Student: The target is small ribosomal subunit protein bS6: MAGEVRDYEMVYILRPDLDEEGRRAKIAKVQQIIESEEGTVQTTDEWGTRILAYEIDHFREGYYVLVTFALPADRVRKVEERLAMDDALLRYQTVRVSKN

The starting nanobody, numbered sequentially along its chain, is: EVQLLESGGGEVQPGGSLRLSCAASGFTLSDNDMSWYRQAPGKQREWVSIIDSDGNTYYAESVKGRFTISRDNAKNTLYLQMSSLRAEDTAVYYCARVFDLYGGPEGAVPAYWGQGTLVTVKP

The two are predicted to dock like this:
């Protein structure tokens, strides 16, 4: 049960000071991290630059991305640990999508 | 697919009450943070209330004591009970599924929206 593949959604916020090449690289890295843990990215939806709820690392804006993916449930922590090591990600949260 | 369908809006006199409903499909409502927002004509959409996955509830100062957020997990439905309605409560009310990126209700990040239901409080 713990290793069963589940559907997830994650919102993450990138530093706004990345150039287009850097932003592409970080979005691709998030996908690669998910895929390296046996996941499959389903969609990536770029919401663009928005005002943050409060200042983070002297930034008042961030670049918001919503990603949906399938992943073995016991790999979610490892994915998040790897994301936490990248200081280009200001915030992230993963939630499981449970079908009723 | 995630869907949110609001209902229960209508016309009401000042001091009146309405109950709004938001039927959710494509996800389990009780596993998620759920919120109500509203948008008055010509104004920005503003946060009204949130119920987190643990069942804790939070309210904007302008509605505290008058509005109650709740849910029915068996029906996968979110509610907003509105009482002591005032003209300034006139707005389109939206149900939203939100992320908690900032650790607090004012920092909730809506990811999915319903189409809205209009509440009109006569002047």
């Amino acid at each position: 049960m713990a290793g069963e593949v589940r559907d997830y959604e994650m919102v993450y916020i990138l530093r706004p000071d990345l150039d287009e090449e850097g932003r592409r690289a970080k979005i691709a890295k998030v996908q690669q991290i998910i895929e390296s843990e046996e996941g499959t990215v389903q969609t990536t939806d770029e919401w663009g630059t928005r005002i943050l709820a409060y200042e983070i690392d002297h930034f008042r804006e961030g670049y918001y991305v919503l990603v949906t993916f399938a992943l073995p449930a016991d790999r979610v922590r490892k994915v998040e640990e790897r994301l936490a090591m990248d200081d280009a990600l200001l915030r992230y949260q993963t939630v499981r999508v449970s079908k009723n | 697919e995630v869907q949110l369908l609001e209902s229960g809006g209508g016309e009401v006199q000042p001091g009146g009450s309405l109950r709004l409903s938001c039927a959710a499909s494509g996800f389990t409502l009780s596993d998620n943070d759920m919120s109500w927002y509203r948008q008055a004509p010509g104004k920005q959409r503003e946060w009204v209330s949130i119920i987190d996955s643990d069942g804790n509830t939070y309210y904007a100062e302008s509605v505290k004591g008058r509005f109650t957020i709740s849910r029915d997990n068996a029906k996968n439905t979110l509610y907003l009970q509105m009482s002591s309605l005032r003209a300034e409560d006139t707005a389109v009310y939206y149900c939203a599924r939100v992320f908690d990126l900032y650790g607090g209700p004012e920092g909730a990040v809506p990811a999915y929206w319903g189409q809205g239901t209009l509440v009109t409080v006569k002047p």

Tutor: Every structure and binding effect we discuss is computed rather than measured.

Student: What do p.Pro110Gln and p.Ala111Leu do in the nanobody's CDR3 loop?

Tutor: The pair is predicted to be harmful, so the starting design remains the parent. Ala111 rests against target Trp47, which Pro110 only grazes. The mutant cannot be placed reliably; leucine may be too bulky, or losing proline may loosen the loop.

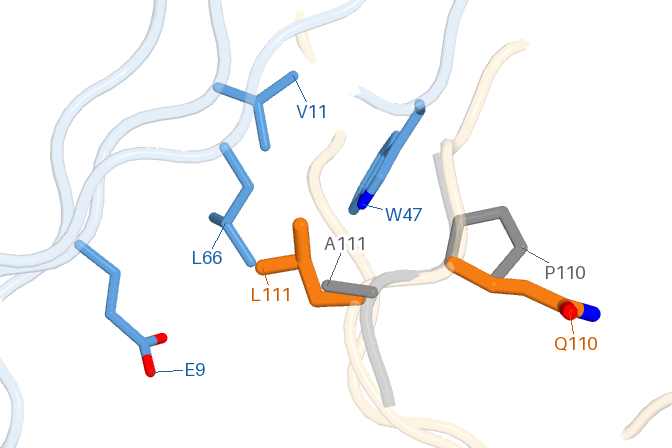
Changes p.Pro110Gln and p.Ala111Leu near target Trp47, overlaid on the parent's pose, with old side chains gray, new ones orange and target residues blue. Each close-up shows one of several predicted models, with close polar atoms joined by dashes; the description keeps to bonds found in a majority of the models.

Student: What about p.Asp100Asn with p.Tyr102Phe, also in CDR3?

Tutor: This is a predicted gain, and the mutant becomes the parent. Position 100 keeps its backbone hydrogen bond to target Gln93. Phe102 gives up tyrosine's hydrogen bonds to target Tyr54 and Tyr64, but still packs against Ala53 and Tyr54 and adds Ile13, Leu52 and Ile56. That greasy patch plausibly prefers a ring without a hydroxyl, though either change could contribute.

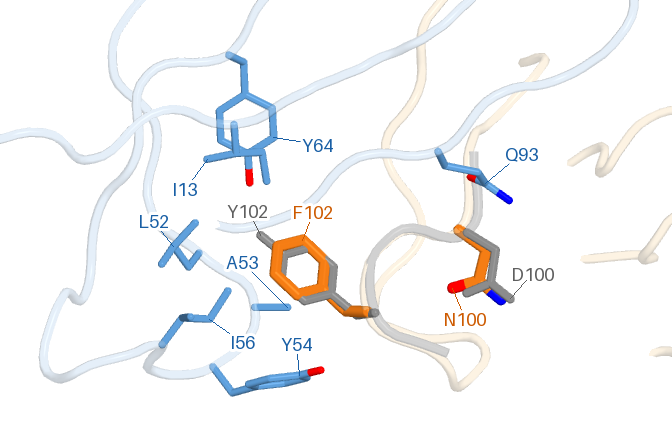
Changes p.Asp100Asn and p.Tyr102Phe with target Ile13, Leu52, Tyr54 and Gln93.

Student: And p.Arg97Ser, at the start of CDR3?

Tutor: It is expected to hurt badly. Arg97 forms a salt bridge with Glu9 on a target strand. Short, neutral serine cannot replace that pairing, which probably explains why no dependable binding pose emerges.

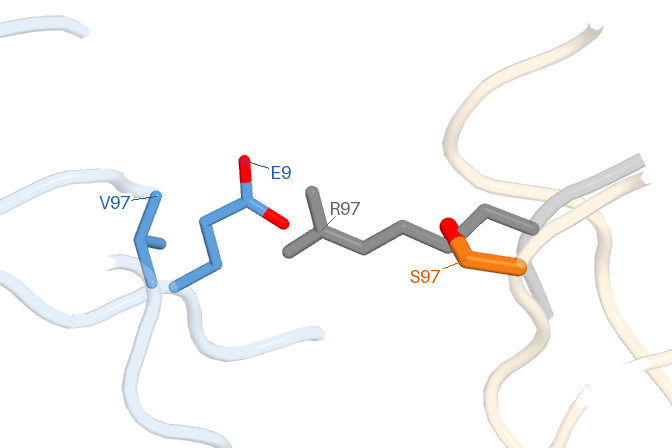
Change p.Arg97Ser with target Glu9 and Val97.

Student: How does p.Leu101Ser with p.Tyr112His fare?

Tutor: It comes out far behind in the prediction. In the parent's CDR3, Leu101 lies against target Val11, Ile13, Arg91, Tyr92 and Gln93, while Tyr112 touches and hydrogen-bonds to target Glu9. The mutant's placement is uncertain. Serine probably sacrifices nonpolar packing, and histidine may not reach Glu9.

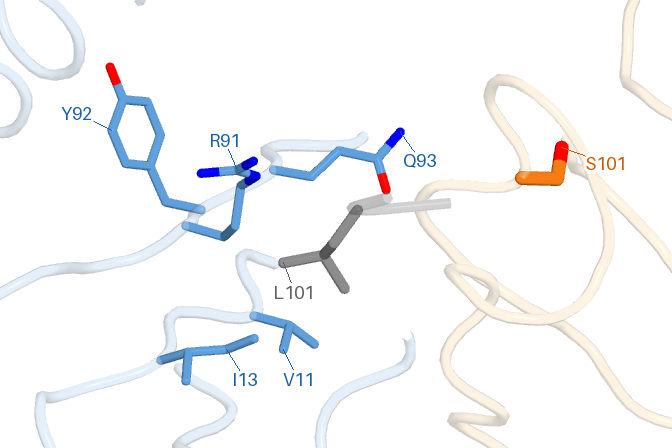
Change p.Leu101Ser on the parent's pose, with target Val11, Ile13 and Tyr92.

Student: What happens with p.Asn100Lys and p.Phe102Met?

Tutor: The predicted loss is large. The parent uses Asn100's backbone to bond to target Gln93 and Phe102's ring to cover the patch around target Tyr54. Flexible methionine may fit less snugly, or lysine's charge may be unwelcome, but there is no trustworthy pose to check.

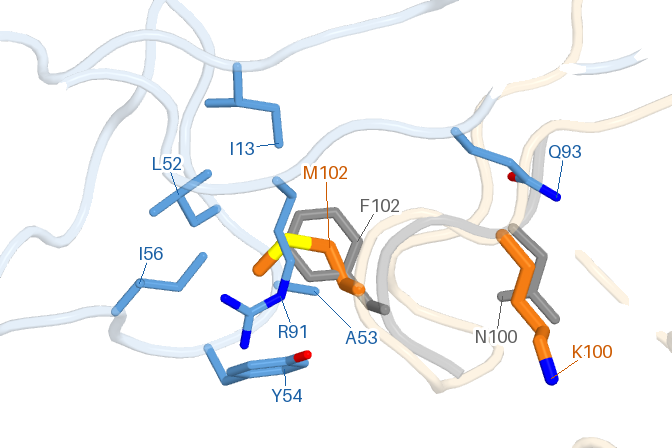
Changes p.Asn100Lys and p.Phe102Met with target Tyr54, Arg91 and Gln93.

Student: And p.Phe99Tyr with p.Ala111Val?

Tutor: Together they are predicted to be very harmful. Phe99, in CDR3, sits on the target's strands among Glu9, Met10, Val11, Leu66, Gln93 and Val95, while Ala111 meets target Trp47. Both changes add bulk, so crowding is plausible, although the mutant's contacts are unresolved.

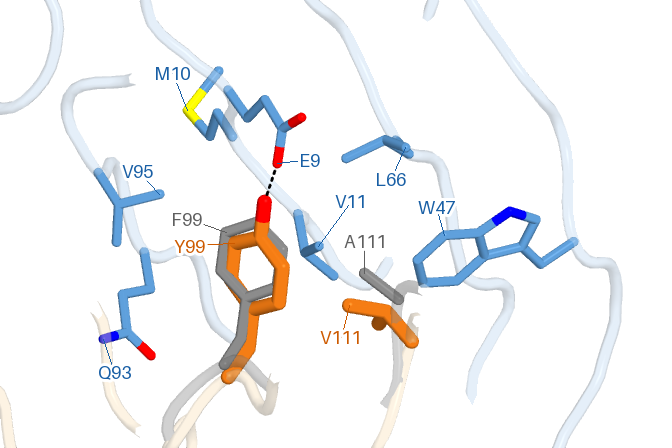
Changes p.Phe99Tyr and p.Ala111Val with target Val11, Trp47 and Leu66.

Student: Suppose p.Arg97Phe is paired with p.Phe99Lys?

Tutor: That mutant falls far behind in the prediction, with no convincing pose. It removes the arginine paired with target Glu9 and puts a charge where Phe99 covers largely nonpolar surface. Either could be costly.

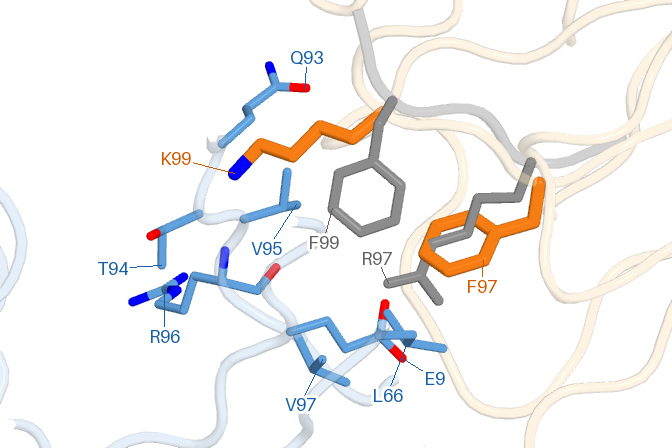
Changes p.Arg97Phe and p.Phe99Lys on the parent's pose, with target Glu9, Leu66 and Val95.

Student: What does p.Asn32Leu do in CDR1?

Tutor: It brings a large predicted gain and joins the parent. Asn32 only brushes target Val95; leucine brushes both Val95 and Arg96, while the nanobody's Phe102 loses its contact with target Ile56. A nonpolar side chain may suit Val95 better, but such light contacts do not explain the size of the gain.

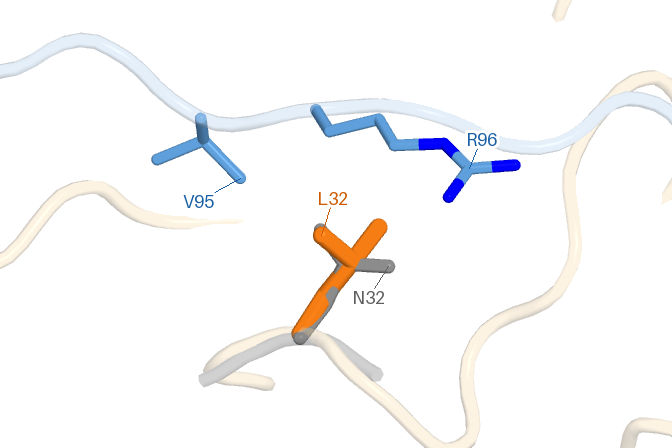
Change p.Asn32Leu with target Val95 and Arg96.

Student: How about p.Phe99Leu with p.Phe102Ser?

Tutor: They are expected to hurt severely. Two rings disappear, one from the target's strands and one from beside its Leu52 to Tyr54 loop segment. The smaller replacements probably leave those surfaces poorly covered, though the mutant cannot be positioned with confidence.

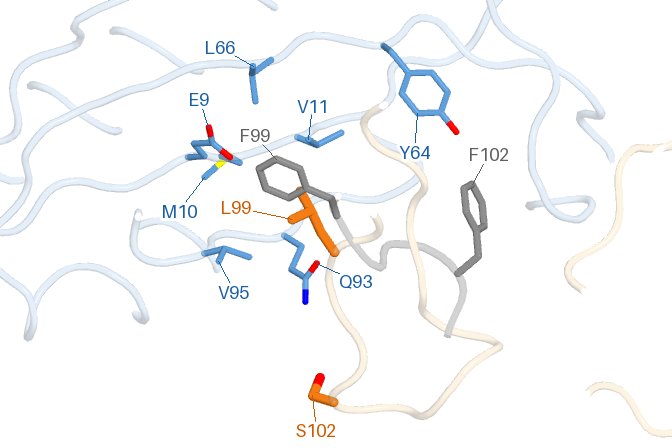
Changes p.Phe99Leu and p.Phe102Ser with target Val11, Tyr64 and Leu66.

Student: And p.Thr28Ile in CDR1 with p.Gly104Met in CDR3?

Tutor: This mutant comes out ahead in the prediction, and both changes are kept. Ile28 retains threonine's packing and backbone-to-backbone hydrogen bond with target Ser98, and also reaches the target's Asn100. Met104 leans on target Tyr54, where glycine has no lasting contact. Extra packing on either target loop could account for the gain.

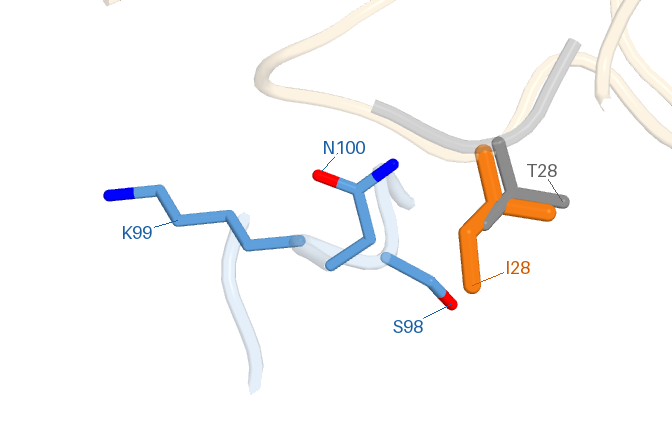
Change p.Thr28Ile with target Ser98, Lys99 and Asn100.

Student: What follows from p.Arg97Glu with p.Phe99Tyr?

Tutor: A large predicted loss. The salt bridge gives way to a negative charge close to target Glu9, and the two presumably repel. Tyr99 hydrogen-bonds to Glu9 but no longer packs against it or target Met10, and Ile28 loses contact with target Asn100. The new bond apparently cannot compensate.

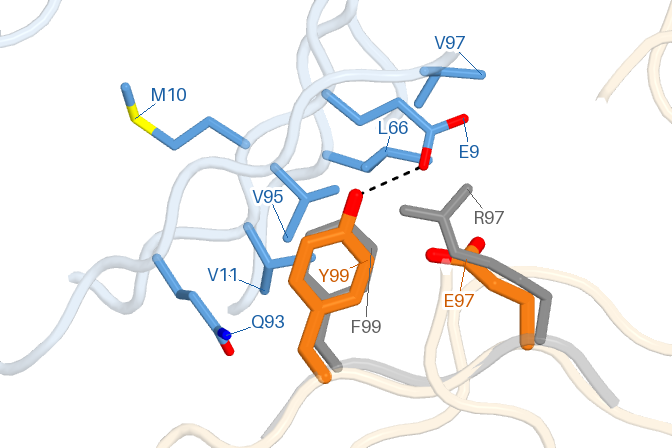
Changes p.Arg97Glu and p.Phe99Tyr with target Glu9, Met10 and Val11.

Student: What about p.Leu101Tyr and p.Phe102Glu?

Tutor: These are predicted to be highly harmful. Leu101 and Phe102 both touch target Ile13 in the parent, whereas the mutant has no reliable pose. Tyrosine may be too large, and burying glutamate against a nonpolar patch is usually expensive.

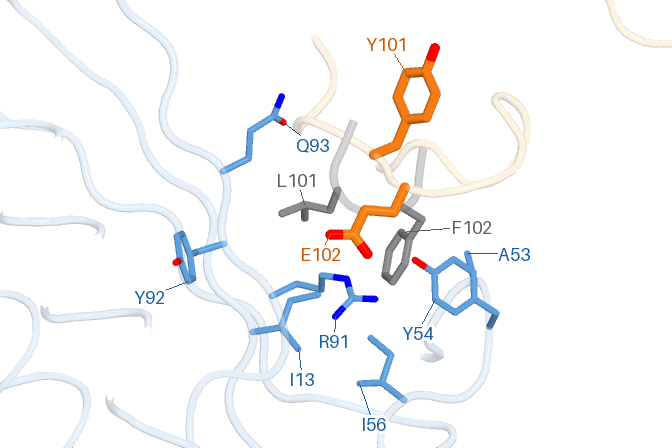
Changes p.Leu101Tyr and p.Phe102Glu on the parent's pose, with target Ile13, Tyr54 and Tyr92.

Student: How does p.Ser53Thr fare in CDR2?

Tutor: It comes out behind in the prediction. Neither serine nor threonine makes a persistent contact with the target, so the contacts leave this loss unexplained.

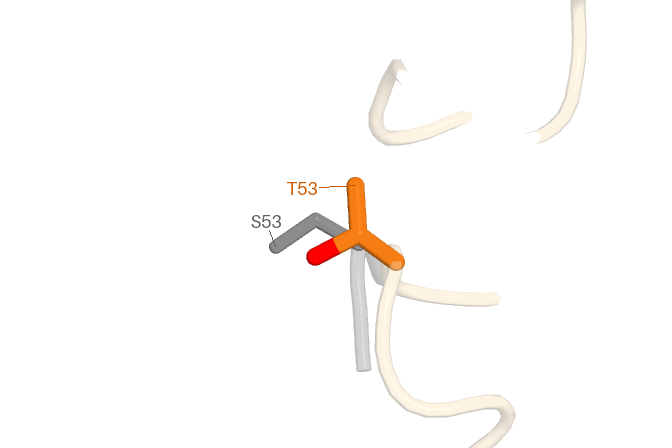
Change p.Ser53Thr, with no target residue close enough to draw.

Student: And p.Phe99Tyr with p.Ala111Ile?

Tutor: The pair is expected to hurt greatly. Ile111 still meets target Trp47, and Tyr99 hydrogen-bonds to target Glu9, but its ring stops packing against Glu9, Met10 and Leu66. The nanobody's Leu101 also loses target Ile13 and Arg91, suggesting that added bulk shifts the loop.

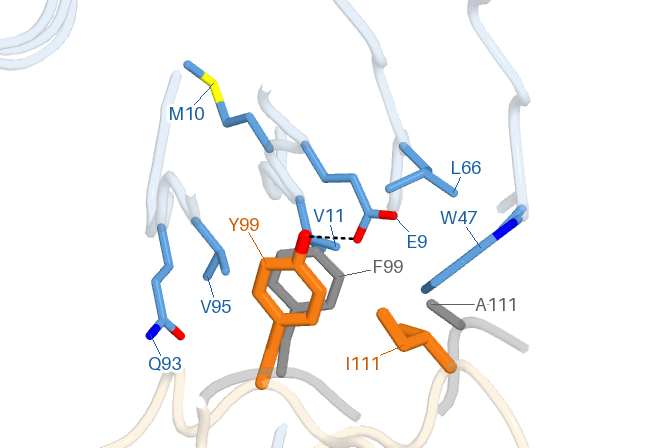
Changes p.Phe99Tyr and p.Ala111Ile with target Glu9, Met10, Trp47 and Leu66.

Student: What do p.Asn100Val and p.Pro110Ala do?

Tutor: They give a large predicted loss. In the parent, these positions offer just a backbone bond to target Gln93 and a glancing touch on target Trp47. The mutant's pose is uncertain, and those contacts explain little; perhaps one or both residues help shape CDR3.

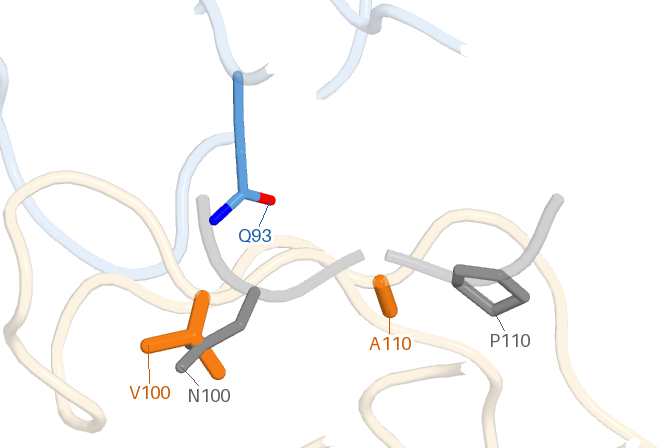
Changes p.Asn100Val and p.Pro110Ala with target Gln93.

Student: What about p.Leu101Asn alone?

Tutor: It is predicted to be very harmful, leaving no credible pose. Asparagine is close to leucine in size but polar, which suggests that the site around target Val11 and Ile13 needs a nonpolar partner.

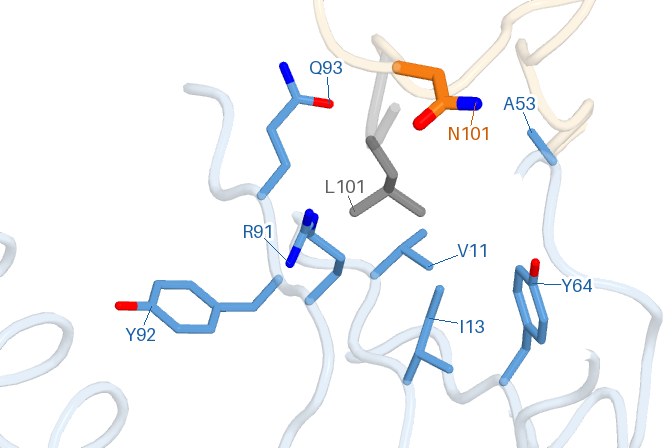
Change p.Leu101Asn on the parent's pose, with target Val11, Ile13 and Tyr92.

Student: And p.Leu101Phe?

Tutor: This ends up far behind in the prediction. Phenylalanine keeps most of leucine's contacts but loses target Arg91. Elsewhere, Leu32 parts from target Val95, Phe99 parts from target Met10, and the nanobody's Asn100 loses its backbone bond to target Gln93. The larger ring seems to disturb its neighbours, so shape probably matters as well as greasiness.

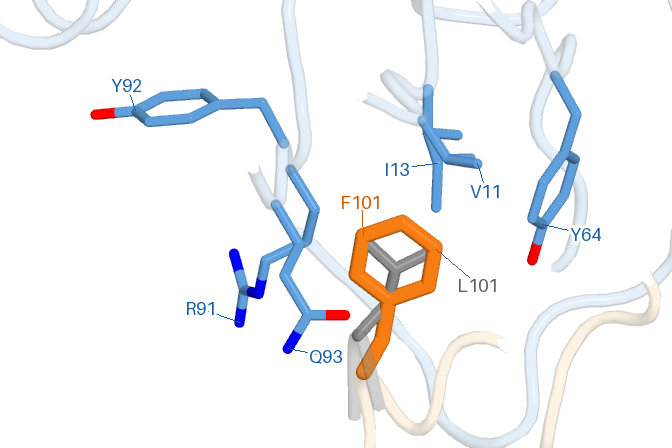
Change p.Leu101Phe with target Val11, Ile13, Arg91 and Gln93.

Student: Which design is best overall?

Tutor: The one carrying p.Thr28Ile, p.Asn32Leu, p.Asp100Asn, p.Tyr102Phe and p.Gly104Met. It comes out far ahead of the start in the prediction, with a confidently modelled interface. Its sequence is: EVQLLESGGGEVQPGGSLRLSCAASGFILSDLDMSWYRQAPGKQREWVSIIDSDGNTYYAESVKGRFTISRDNAKNTLYLQMSSLRAEDTAVYYCARVFNLFGMPEGAVPAYWGQGTLVTVKP

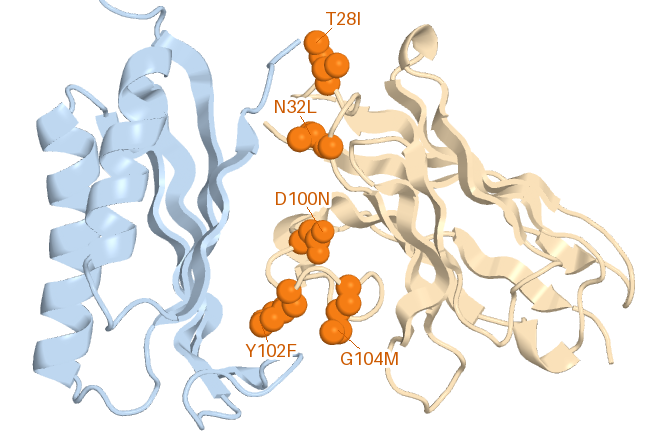
The whole final complex, with the target pale blue, the nanobody pale orange and side chains that differ from the start as orange spheres.

Student: So what does this target want from a binder?

Tutor: The predictions favor a CDR3 that lays closely fitting nonpolar side chains across the target's strands and adjoining loop. That means Phe99 against target Val11 and Leu66, Leu101 against target Val11 and Ile13, and Phe102 against target Leu52 to Tyr54. They also favor a positive Arg97 opposite target Glu9, which Tyr112 hydrogen-bonds to as well. The evidence is clearest for Arg97 and Leu101, where single changes isolate the effect.

Around that core, they favor nonpolar Leu32 near target Val95, and Ile28 with Met104 as a pair on the target's loops. Val109 and small Ala111 cover target Trp47, while the backbones of nanobody residues 26, 28 and 100 hydrogen-bond to target Asn100, Ser98 and Gln93, respectively.

In the nanobody, they argue against removing or reversing the charge at 97, putting polar or aromatic residues at 101, and using threonine at 53. Replacing Phe99, Phe102 or Pro110, or enlarging Ala111, also looks unfavorable, though that evidence comes only from paired changes.